The binder covered a broad surface of LolA, the outer membrane lipoprotein carrier protein of Brevibacillus invocatus, spanning strands, adjoining loops and helical segments. It was a nanobody, numbered here sequentially along its chain, as is the target. All structures and binding effects below, however plausible, were computed and never measured.

Target sequence: MAASATQNQNQNQNQTQTARLIEEILAKKRVPVYAECTSTVYQFNFNRYDITKLIYWDNTANGLYRDEASTMSDGPVHQVVSKDGKTTIYKVGDPRAIVYPAPTTFAASIDPVYNLNKLKATTDITLAGEEQISNRPTYHFVGKGKAVPIPPNMPVLEASKNRKYPDLELWIDKETGIVMKSKGDHFETLVTKLDVAPPFAPDTFTLTLPQGVKTVTQEDLMKEEQAKQTP

Starting nanobody: QVQLQESGGGLVQAGGSLRLSCAASGSDISGHVMGWYRQAPGKQRELLASIKDIFRTRYADSVKDRFTISRDNAKNTVYLQINSLKPEDTAVYYCNSAEVDNGYVLFEYWGQGTQVTVSS

Modelled complex:
């Protein structure tokens, strides 16, 4: 059955309204947040990994970020992007911490800018409605993965004919724009608690290492790996 | 757009060692979760090891005492040291790069593979 001209115009208006809503969310004033987040990740052999994170994010200016991530089998790994732009990663109980001279992480799981821009770039988006997630009203966006562009002059192989971006669903907090839930082909992420504008301690974005813990760089790690190969 | 190229495979006697390399081009893989997989003829592709950093590595039980994954972000390269090789380790070894943002896989990239053959 062919759609009427009224139905086509309503679908275009709904898609335009969805795009406008996304731009409104992207333009929201950012406030710092504390979040508790769980993720389930699946791999090819269907191994399940459950990750729990505590997330501290001062998204008002300089991208200050801290998380503390654990799995069922491993204790917490702390990572901190500090004021000086460095990233420190430390597994509790390890004699070493690794330092990178640049930000190597950010609030990817909850950041509306990052997630909505990825959704826009990789999917055809539908606003599926509104839903409560962890007692917070959210917008539910459903993204159907687009075809992946084939580079010019590259021969088309049979496997490349089926390339598409993964499907993605996002549940975006109406008040703050924070991603409260996301779901893809091989993962689910859920914010179970969100504190808006919490009173962060002054040292939240400073990683104080326990006494005796040594910092190492990527260069140090490669020297260690090279030494293991020398007879 | 990331292109992955494995190298370092070949023929080796049982008990020997190889070091596989996976060089990435096209984009920086520093934030990716890198993995090594293998596939023997007629078998399913099997995850061997994955790495985000030195604290967040995983190994299949069958290889965890013999294989070591590492990465050098300055060279945009990931490695797999494979020791105490057995004829059962004969397979094509594949490098995988997953752009993963705290539980969201945006893109996944695969190399063409490198053959490892272990003679008895």
């Amino acid at each position: 059955m062919a759609a009427s001209a009224t139905q086509n115009q309503n679908q275009n208006q709904n898609q335009t309204q969805t795009a406008r809503l996304i731009e409104e969310i992207l333009a929201k004033k950012r406030v710092p947040v504390y979040a508790e987040c769980t993720s389930t990740v699946y791999q090819f052999n269907f191994n399940r990994y459950d990750i729990t994170k505590l997330i501290y994010w001062d998204n008002t200016a300089n991208g200050l970020y801290r998380d503390e991530a654990s799995t069922m089998s491993d204790g917490p790994v702390h990572q901190v992007v500090s004021k000086d732009g460095k990233t420190t990663i430390y597994k509790v109980g390890d004699p070493r911490a690794i330092v990178y001279p640049a930000p190597t992480t950010f609030a990817a799981s909850i950041d509306p800018v990052y997630n909505l821009n990825k959704l826009k770039a990789t999917t055809d988006i539908t606003l599926a409605g509104e839903e409560q997630i962890s007692n917070r009203p959210t917008y539910h966006f459903v993204g159907k993965g687009k075809a992946v562009p084939i580079p010019p002059n590259m021969p088309v192989l049979e496997a490349s004919k089926n390339r598409k971006y993964p499907d993605l669903e996002l549940w975006i907090d109406k008040e703050t724009g924070i991603v409260m839930k996301s779901k893809g082909d091989h993962f689910e992420t859920l914010v179970t608690k969100l504190d808006v504008a919490p009173p962060f301690a002054p040292d939240t974005f400073t990683l104080t290492l326990p006494q005796g813990v040594k910092t190492v760089t990527q260069e140090d790690l490669m020297k260690e790996e090279q030494a293991k190969q020398t007879p | 757009q990331v292109q992955l190229q494995e190298s370092g495979g070949g023929l080796v006697q049982a008990g020997g060692s190889l070091r596989l390399s996976c060089a990435a081009s096209g984009s920086d893989i520093s934030g990716h979760v890198m993995g090594w997989y293998r596939q023997a003829p007629g078998k399913q592709r099997e995850l061997l090891a994955s790495i985000k950093d030195i604290f967040r590595t995983r190994y299949a039980d069958s290889v965890k005492d013999r294989f070591t994954i590492s990465r050098d972000n300055a060279k945009n390269t990931v490695y797999l040291q494979i020791n105490s090789l057995k004829p059962e380790d004969t397979a094509v070894y594949y490098c995988n790069s997953a752009e993963v943002d705290n539980g969201y896989v945006l893109f996944e990239y695969w190399g063409q593979g490198t053959q490892v053959t272990v003679s008895s």

At the outset, the binder's CDR2 lay against the target's strands, with Phe55 resting on target Ile89, Tyr90, Lys91 and Asp94. CDR3 reached target Lys118, Tyr165 and Phe187, while the framework met the helical stretch around target Gln218 and Met222. This design was the first running best.

Changing glycine 103 to arginine, in CDR3, was predicted to reduce affinity. The glycine had only grazed target Val41, and the variant had no reliable pose. A long, charged side chain may have been awkward beside that nonpolar residue, but no contacts could confirm this.

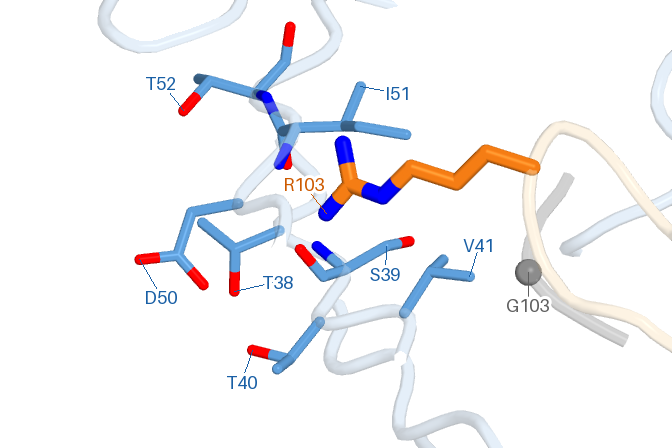
Glycine 103 to arginine, overlaid on the earlier pose near target Val41 and Ile51, with the old side chain gray, the new one orange and target residues blue. Throughout, dashed lines are the polar contacts of just the one model drawn; a bond that most other predictions lack is treated as absent in the text.

The binder bearing aspartate 53 to tryptophan, in CDR2, was expected to stick less well than the running best. The aspartate had lightly touched target Ile89 and Tyr100. The variant could not be placed with confidence, perhaps because the indole ring needed more room than the site offered.

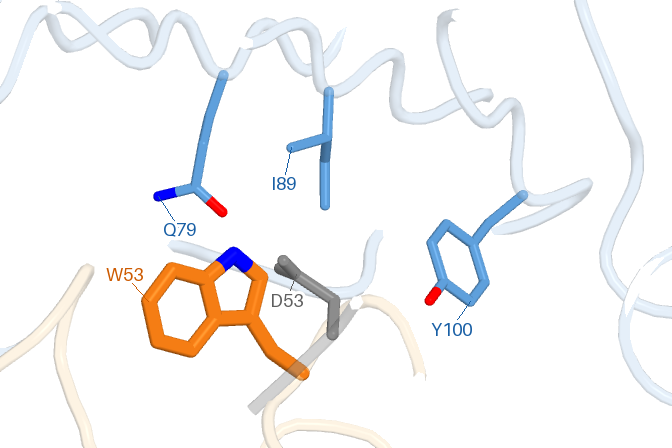
Aspartate 53 to tryptophan, with target Gln79, Ile89 and Tyr100.

By the model's reckoning, the glutamate 99 to lysine variant was about as good a binder as the running best. This CDR3 glutamate had formed a salt bridge with target Lys118, whereas the lysine found no lasting partner. The pose shifted, and binder Phe107 left target Tyr165. That a charge reversal was tolerated suggested the salt bridge contributed little.

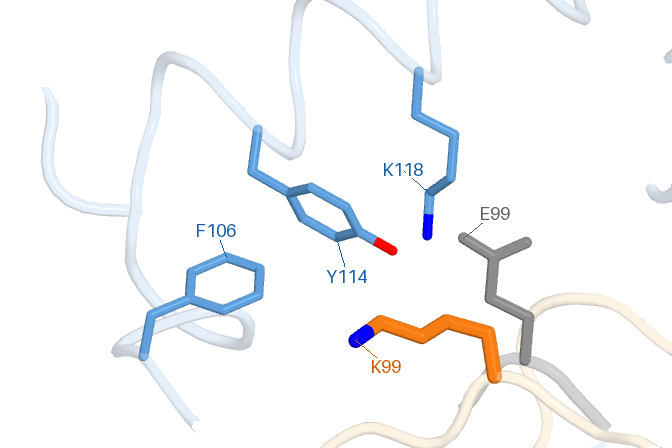
Glutamate 99 to lysine, with target Phe106, Tyr114 and Lys118.

With glycine 103 to leucine and phenylalanine 107 to arginine, both in CDR3, predicted engagement of the target persisted essentially unchanged. The leucine nestled against target Val41 and Phe187, while the arginine gave up the phenylalanine's packing on target Thr122 and Tyr165. In the shifted pose, binder Tyr104 gained a hydrogen bond to the backbone of target Pro166, and the Lys118 salt bridge disappeared. Gains and losses may have cancelled, and the starting design stayed in place.

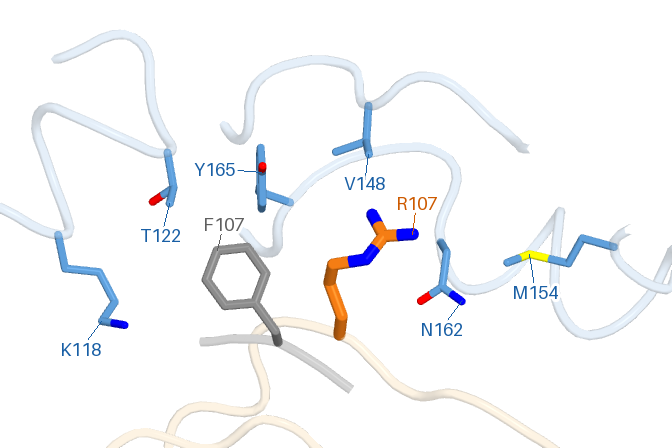
Phenylalanine 107 to arginine, with target Thr122, Val148, Asn162 and Tyr165.

Given isoleucine 54 to glutamate, in CDR2, the binder was predicted to bind far better. The isoleucine had rested on target Leu221. The glutamate kept that contact, added target Ile98, and hydrogen-bonded to target Tyr100 and Gln218. Framework Asn73 also gained a backbone hydrogen bond to Gln218. Glutamate apparently suited this mixed site because its methylenes could lie against nonpolar residues while its carboxylate accepted hydrogen bonds. This variant became the running best.

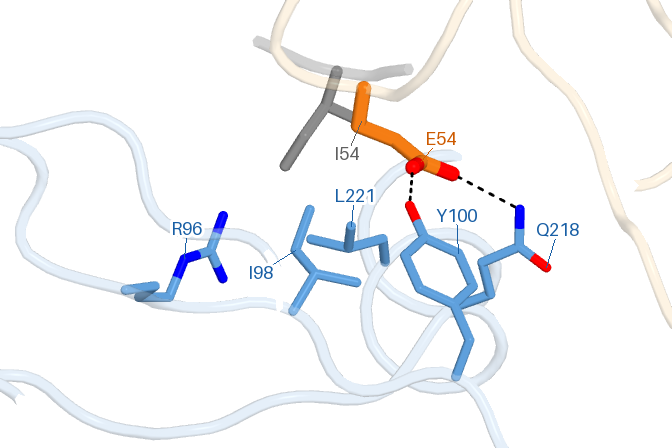
Isoleucine 54 to glutamate, with target Ile98, Tyr100, Gln218 and Leu221.

The variant combining aspartate 28 to threonine with glutamate 54 to isoleucine formed a far looser complex than the running best, according to the model. No dependable pose emerged. Asp28, in CDR1, had made no steady contact, so removing the hydrogen bonds of Glu54 was the likelier cause, although this pairing could not separate the two.

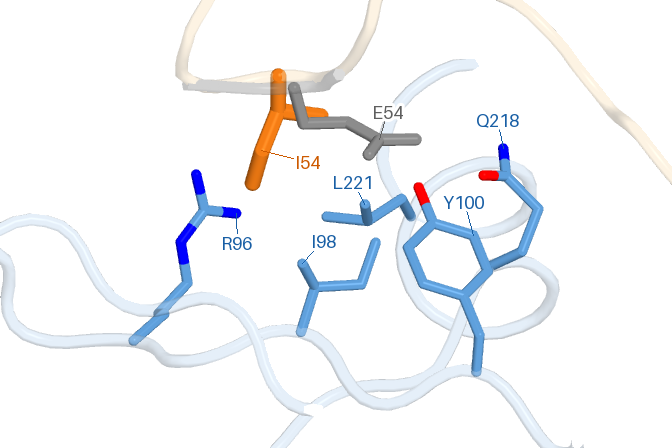
Glutamate 54 to isoleucine, with target Arg96, Ile98, Tyr100, Gln218 and Leu221.

Incorporating tyrosine 59 to isoleucine in CDR2 and tyrosine 104 to aspartate in CDR3 lowered the computed affinity. Position 59 lost its faint contact with target Phe46. Where Tyr104 had leaned on target Phe187, the aspartate also hydrogen-bonded to target Asp185 and His186. However, the pose shifted, and binder Asp53 and Arg56 lost their packing on target Ile89 and Val77, respectively. The new CDR3 bonds may not have repaid those CDR2 losses.

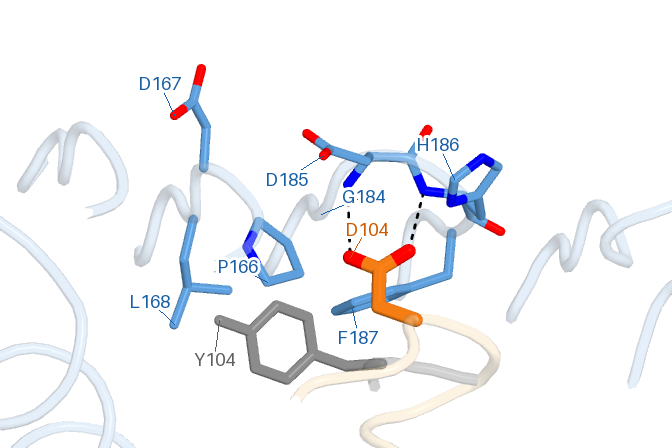
Tyrosine 104 to aspartate, with target Pro166, Asp185, His186 and Phe187.

The binder bearing glycine 31 to leucine and valine 105 to serine was predicted to stick better than the running best. In CDR1, the glycine had merely brushed target Thr104, but the leucine lay against both Thr104 and Thr105, plausibly covering exposed loop surface. In CDR3, the serine came just within reach of target Tyr114 and Lys118, where the valine had made no steady contact. Neither change was tested alone, and both were carried forward.

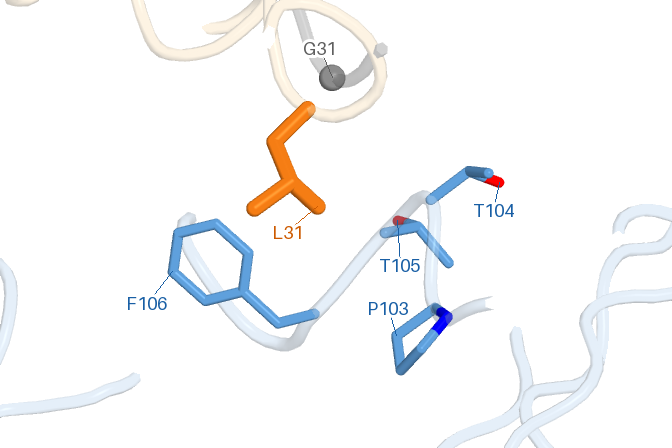
Glycine 31 to leucine, with target Pro103, Thr104, Thr105 and Phe106.

In the model's estimate, the serine 30 to glycine variant bound about as well as the running best. This CDR1 serine had only skimmed target Pro103 and Thr104, and the glycine still skimmed Thr104, so the side chain probably mattered little. Elsewhere, binder Asn73 gained a hydrogen bond to target Gln218, and binder Val100 left target Tyr114. The serine was retained.

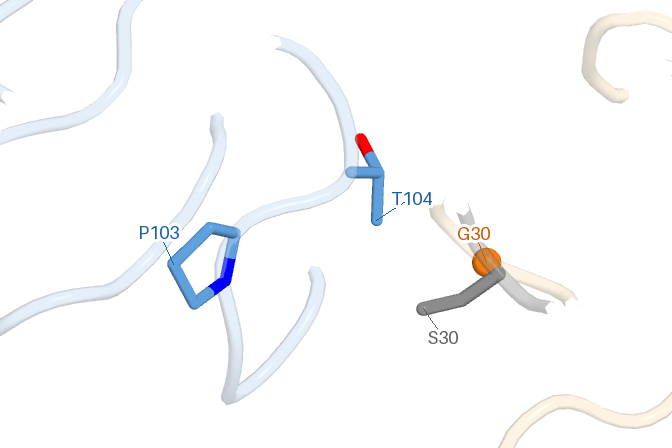
Serine 30 to glycine, with target Pro103 and Thr104.

With phenylalanine 55 to tyrosine and arginine 58 to asparagine, both in CDR2, modelled engagement waned sharply. The tyrosine preserved the ring's packing and added hydrogen bonds to target Asp94 and the backbone of target Arg96. The shorter asparagine, though, lost the arginine's hydrogen bond to target Gln43 and its packing on target Phe46 and Tyr49. Binder Leu47 also lost a backbone hydrogen bond to target Asn45. The contacts pointed toward position 58, without clearing the tyrosine.

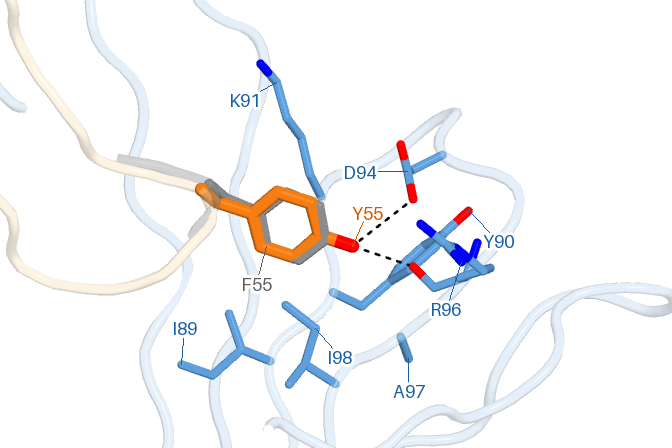
Phenylalanine 55 to tyrosine, with target Ile89, Tyr90, Lys91, Asp94, Arg96 and Ile98.

When given serine 30 to arginine and serine 50 to arginine, the binder was expected to bind worse. Arg30 settled against target Thr104, but neighbouring Leu31 lost target Thr105. In CDR2, position 50 traded a glancing contact with target Phe46 for one with target Gln43. Neither arginine found a salt bridge, though the contacts did not clearly explain the decline.

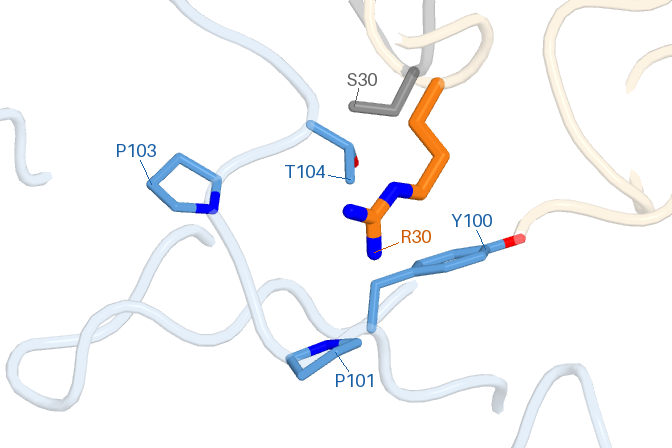
Serine 30 to arginine, with target Tyr100, Pro101, Pro103 and Thr104.

When aspartate 53 to tryptophan was tried on the current running best, the complex was predicted to hold far less tightly. The aspartate had packed against target Ile89. The tryptophan touched both Ile89 and Ile98, and its backbone bonded to target Gln218, but the binder sat in a different pose. As before, the bulky ring seemed incompatible with the established arrangement.

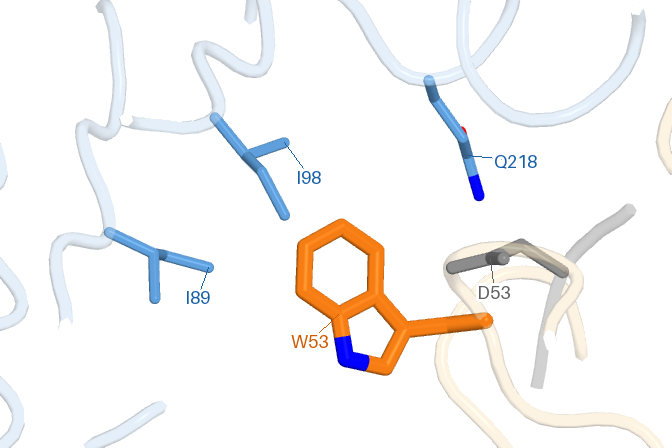
Aspartate 53 to tryptophan, with the old binder overlaid on the new pose, beside target Ile89, Ile98 and Gln218.

Incorporating glutamate 54 to isoleucine on its own greatly reduced predicted affinity. The isoleucine still packed against target Ile98 and Leu221, but the hydrogen bonds to target Tyr100 and Gln218 vanished, as did the backbone bond from binder Asn73 to Gln218. Since the packing survived, the polar contacts were most likely what made glutamate valuable.

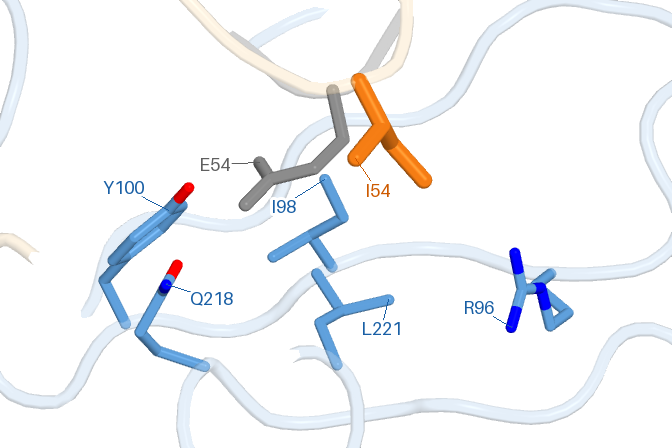
Glutamate 54 to isoleucine, with target Ile98, Tyr100, Gln218 and Leu221.

The binder bearing glutamate 99 to aspartate stuck better than the running best in the prediction. The shorter side chain abandoned the salt bridge to target Lys118 and made no steady contact. As the pose shifted, binder Val100 moved from target Tyr114 to Val41, and binder Glu108 packed against target Val148 and hydrogen-bonded to target Tyr165, while Leu31 lost target Thr105. Lysine had broken the same bridge without benefit, so the gain probably came from how CDR3 resettled. This variant became the running best.

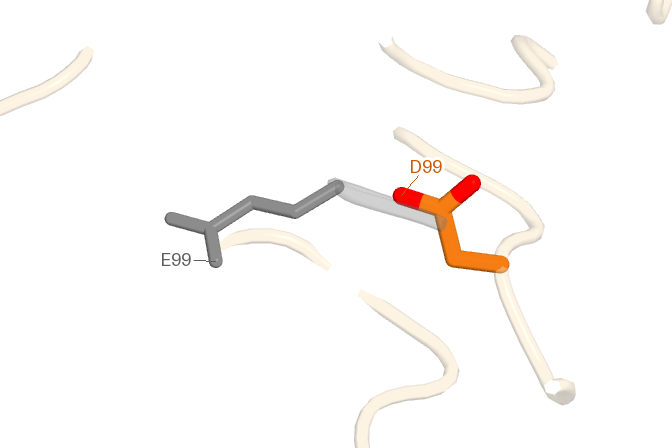
Glutamate 99 to aspartate, with the old binder overlaid on the new pose and no target residue near enough to draw.

By the model's reckoning, the variant with arginine 58 to isoleucine and tyrosine 109 to tryptophan was a far weaker binder than the running best. The isoleucine barely reached target Gln43 and lost target Phe46 and Tyr49. In CDR3, Tyr109 had packed against target Val148 and Pro151 and hydrogen-bonded to the backbone of target Pro149, but the tryptophan kept none of this. The pose shifted, and either loss could have been responsible.

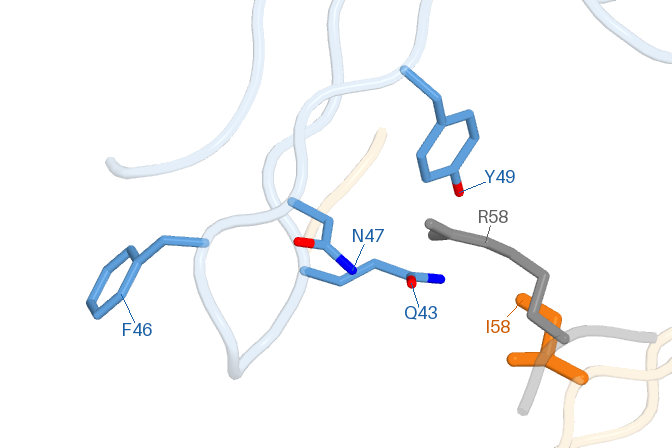
Arginine 58 to isoleucine, with target Gln43, Phe46, Asn47 and Tyr49.

The best design overall therefore carried glycine 31 to leucine, isoleucine 54 to glutamate, glutamate 99 to aspartate and valine 105 to serine. It was predicted to bind far better than the start, with a confidently modelled interface.

Final nanobody: QVQLQESGGGLVQAGGSLRLSCAASGSDISLHVMGWYRQAPGKQRELLASIKDEFRTRYADSVKDRFTISRDNAKNTVYLQINSLKPEDTAVYYCNSADVDNGYSLFEYWGQGTQVTVSS

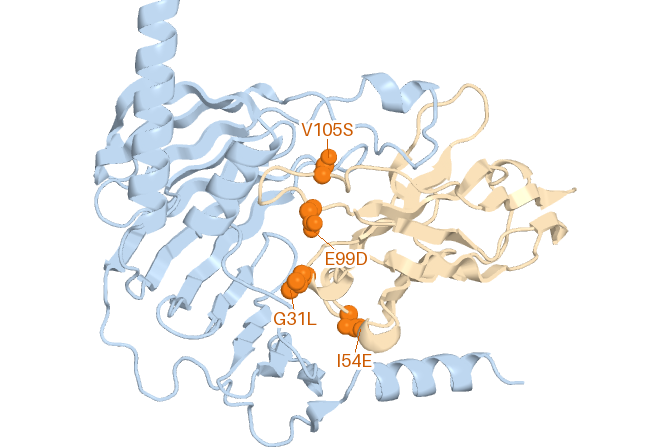
The final complex, with the target pale blue, the binder pale orange and side chains differing from the start as orange spheres.

For this target, the predictions favored an interface anchored by CDR2. The clearest preference was for glutamate at binder position 54, pairing with target Tyr100 and Gln218 while packing on Ile98 and Leu221. Beside it, the favored design had a small residue at 53 and phenylalanine at 55, against the strands around target Ile89. Arginine at 58 reached target Gln43, Phe46 and Tyr49, and both variants that replaced it fared far worse, though each carried another change.

At the edges, the predictions favored leucine at 31 against target Thr104, together with serine at 105, and aspartate at 99, with no need for a salt bridge to target Lys118. Binder Glu108 and Tyr109 held the loops around target Val148 and Tyr165. They disfavored isoleucine at 54, tryptophan at 53, arginine at 103, paired arginines at 30 and 50, and new contacts gained at the expense of the CDR2 anchor.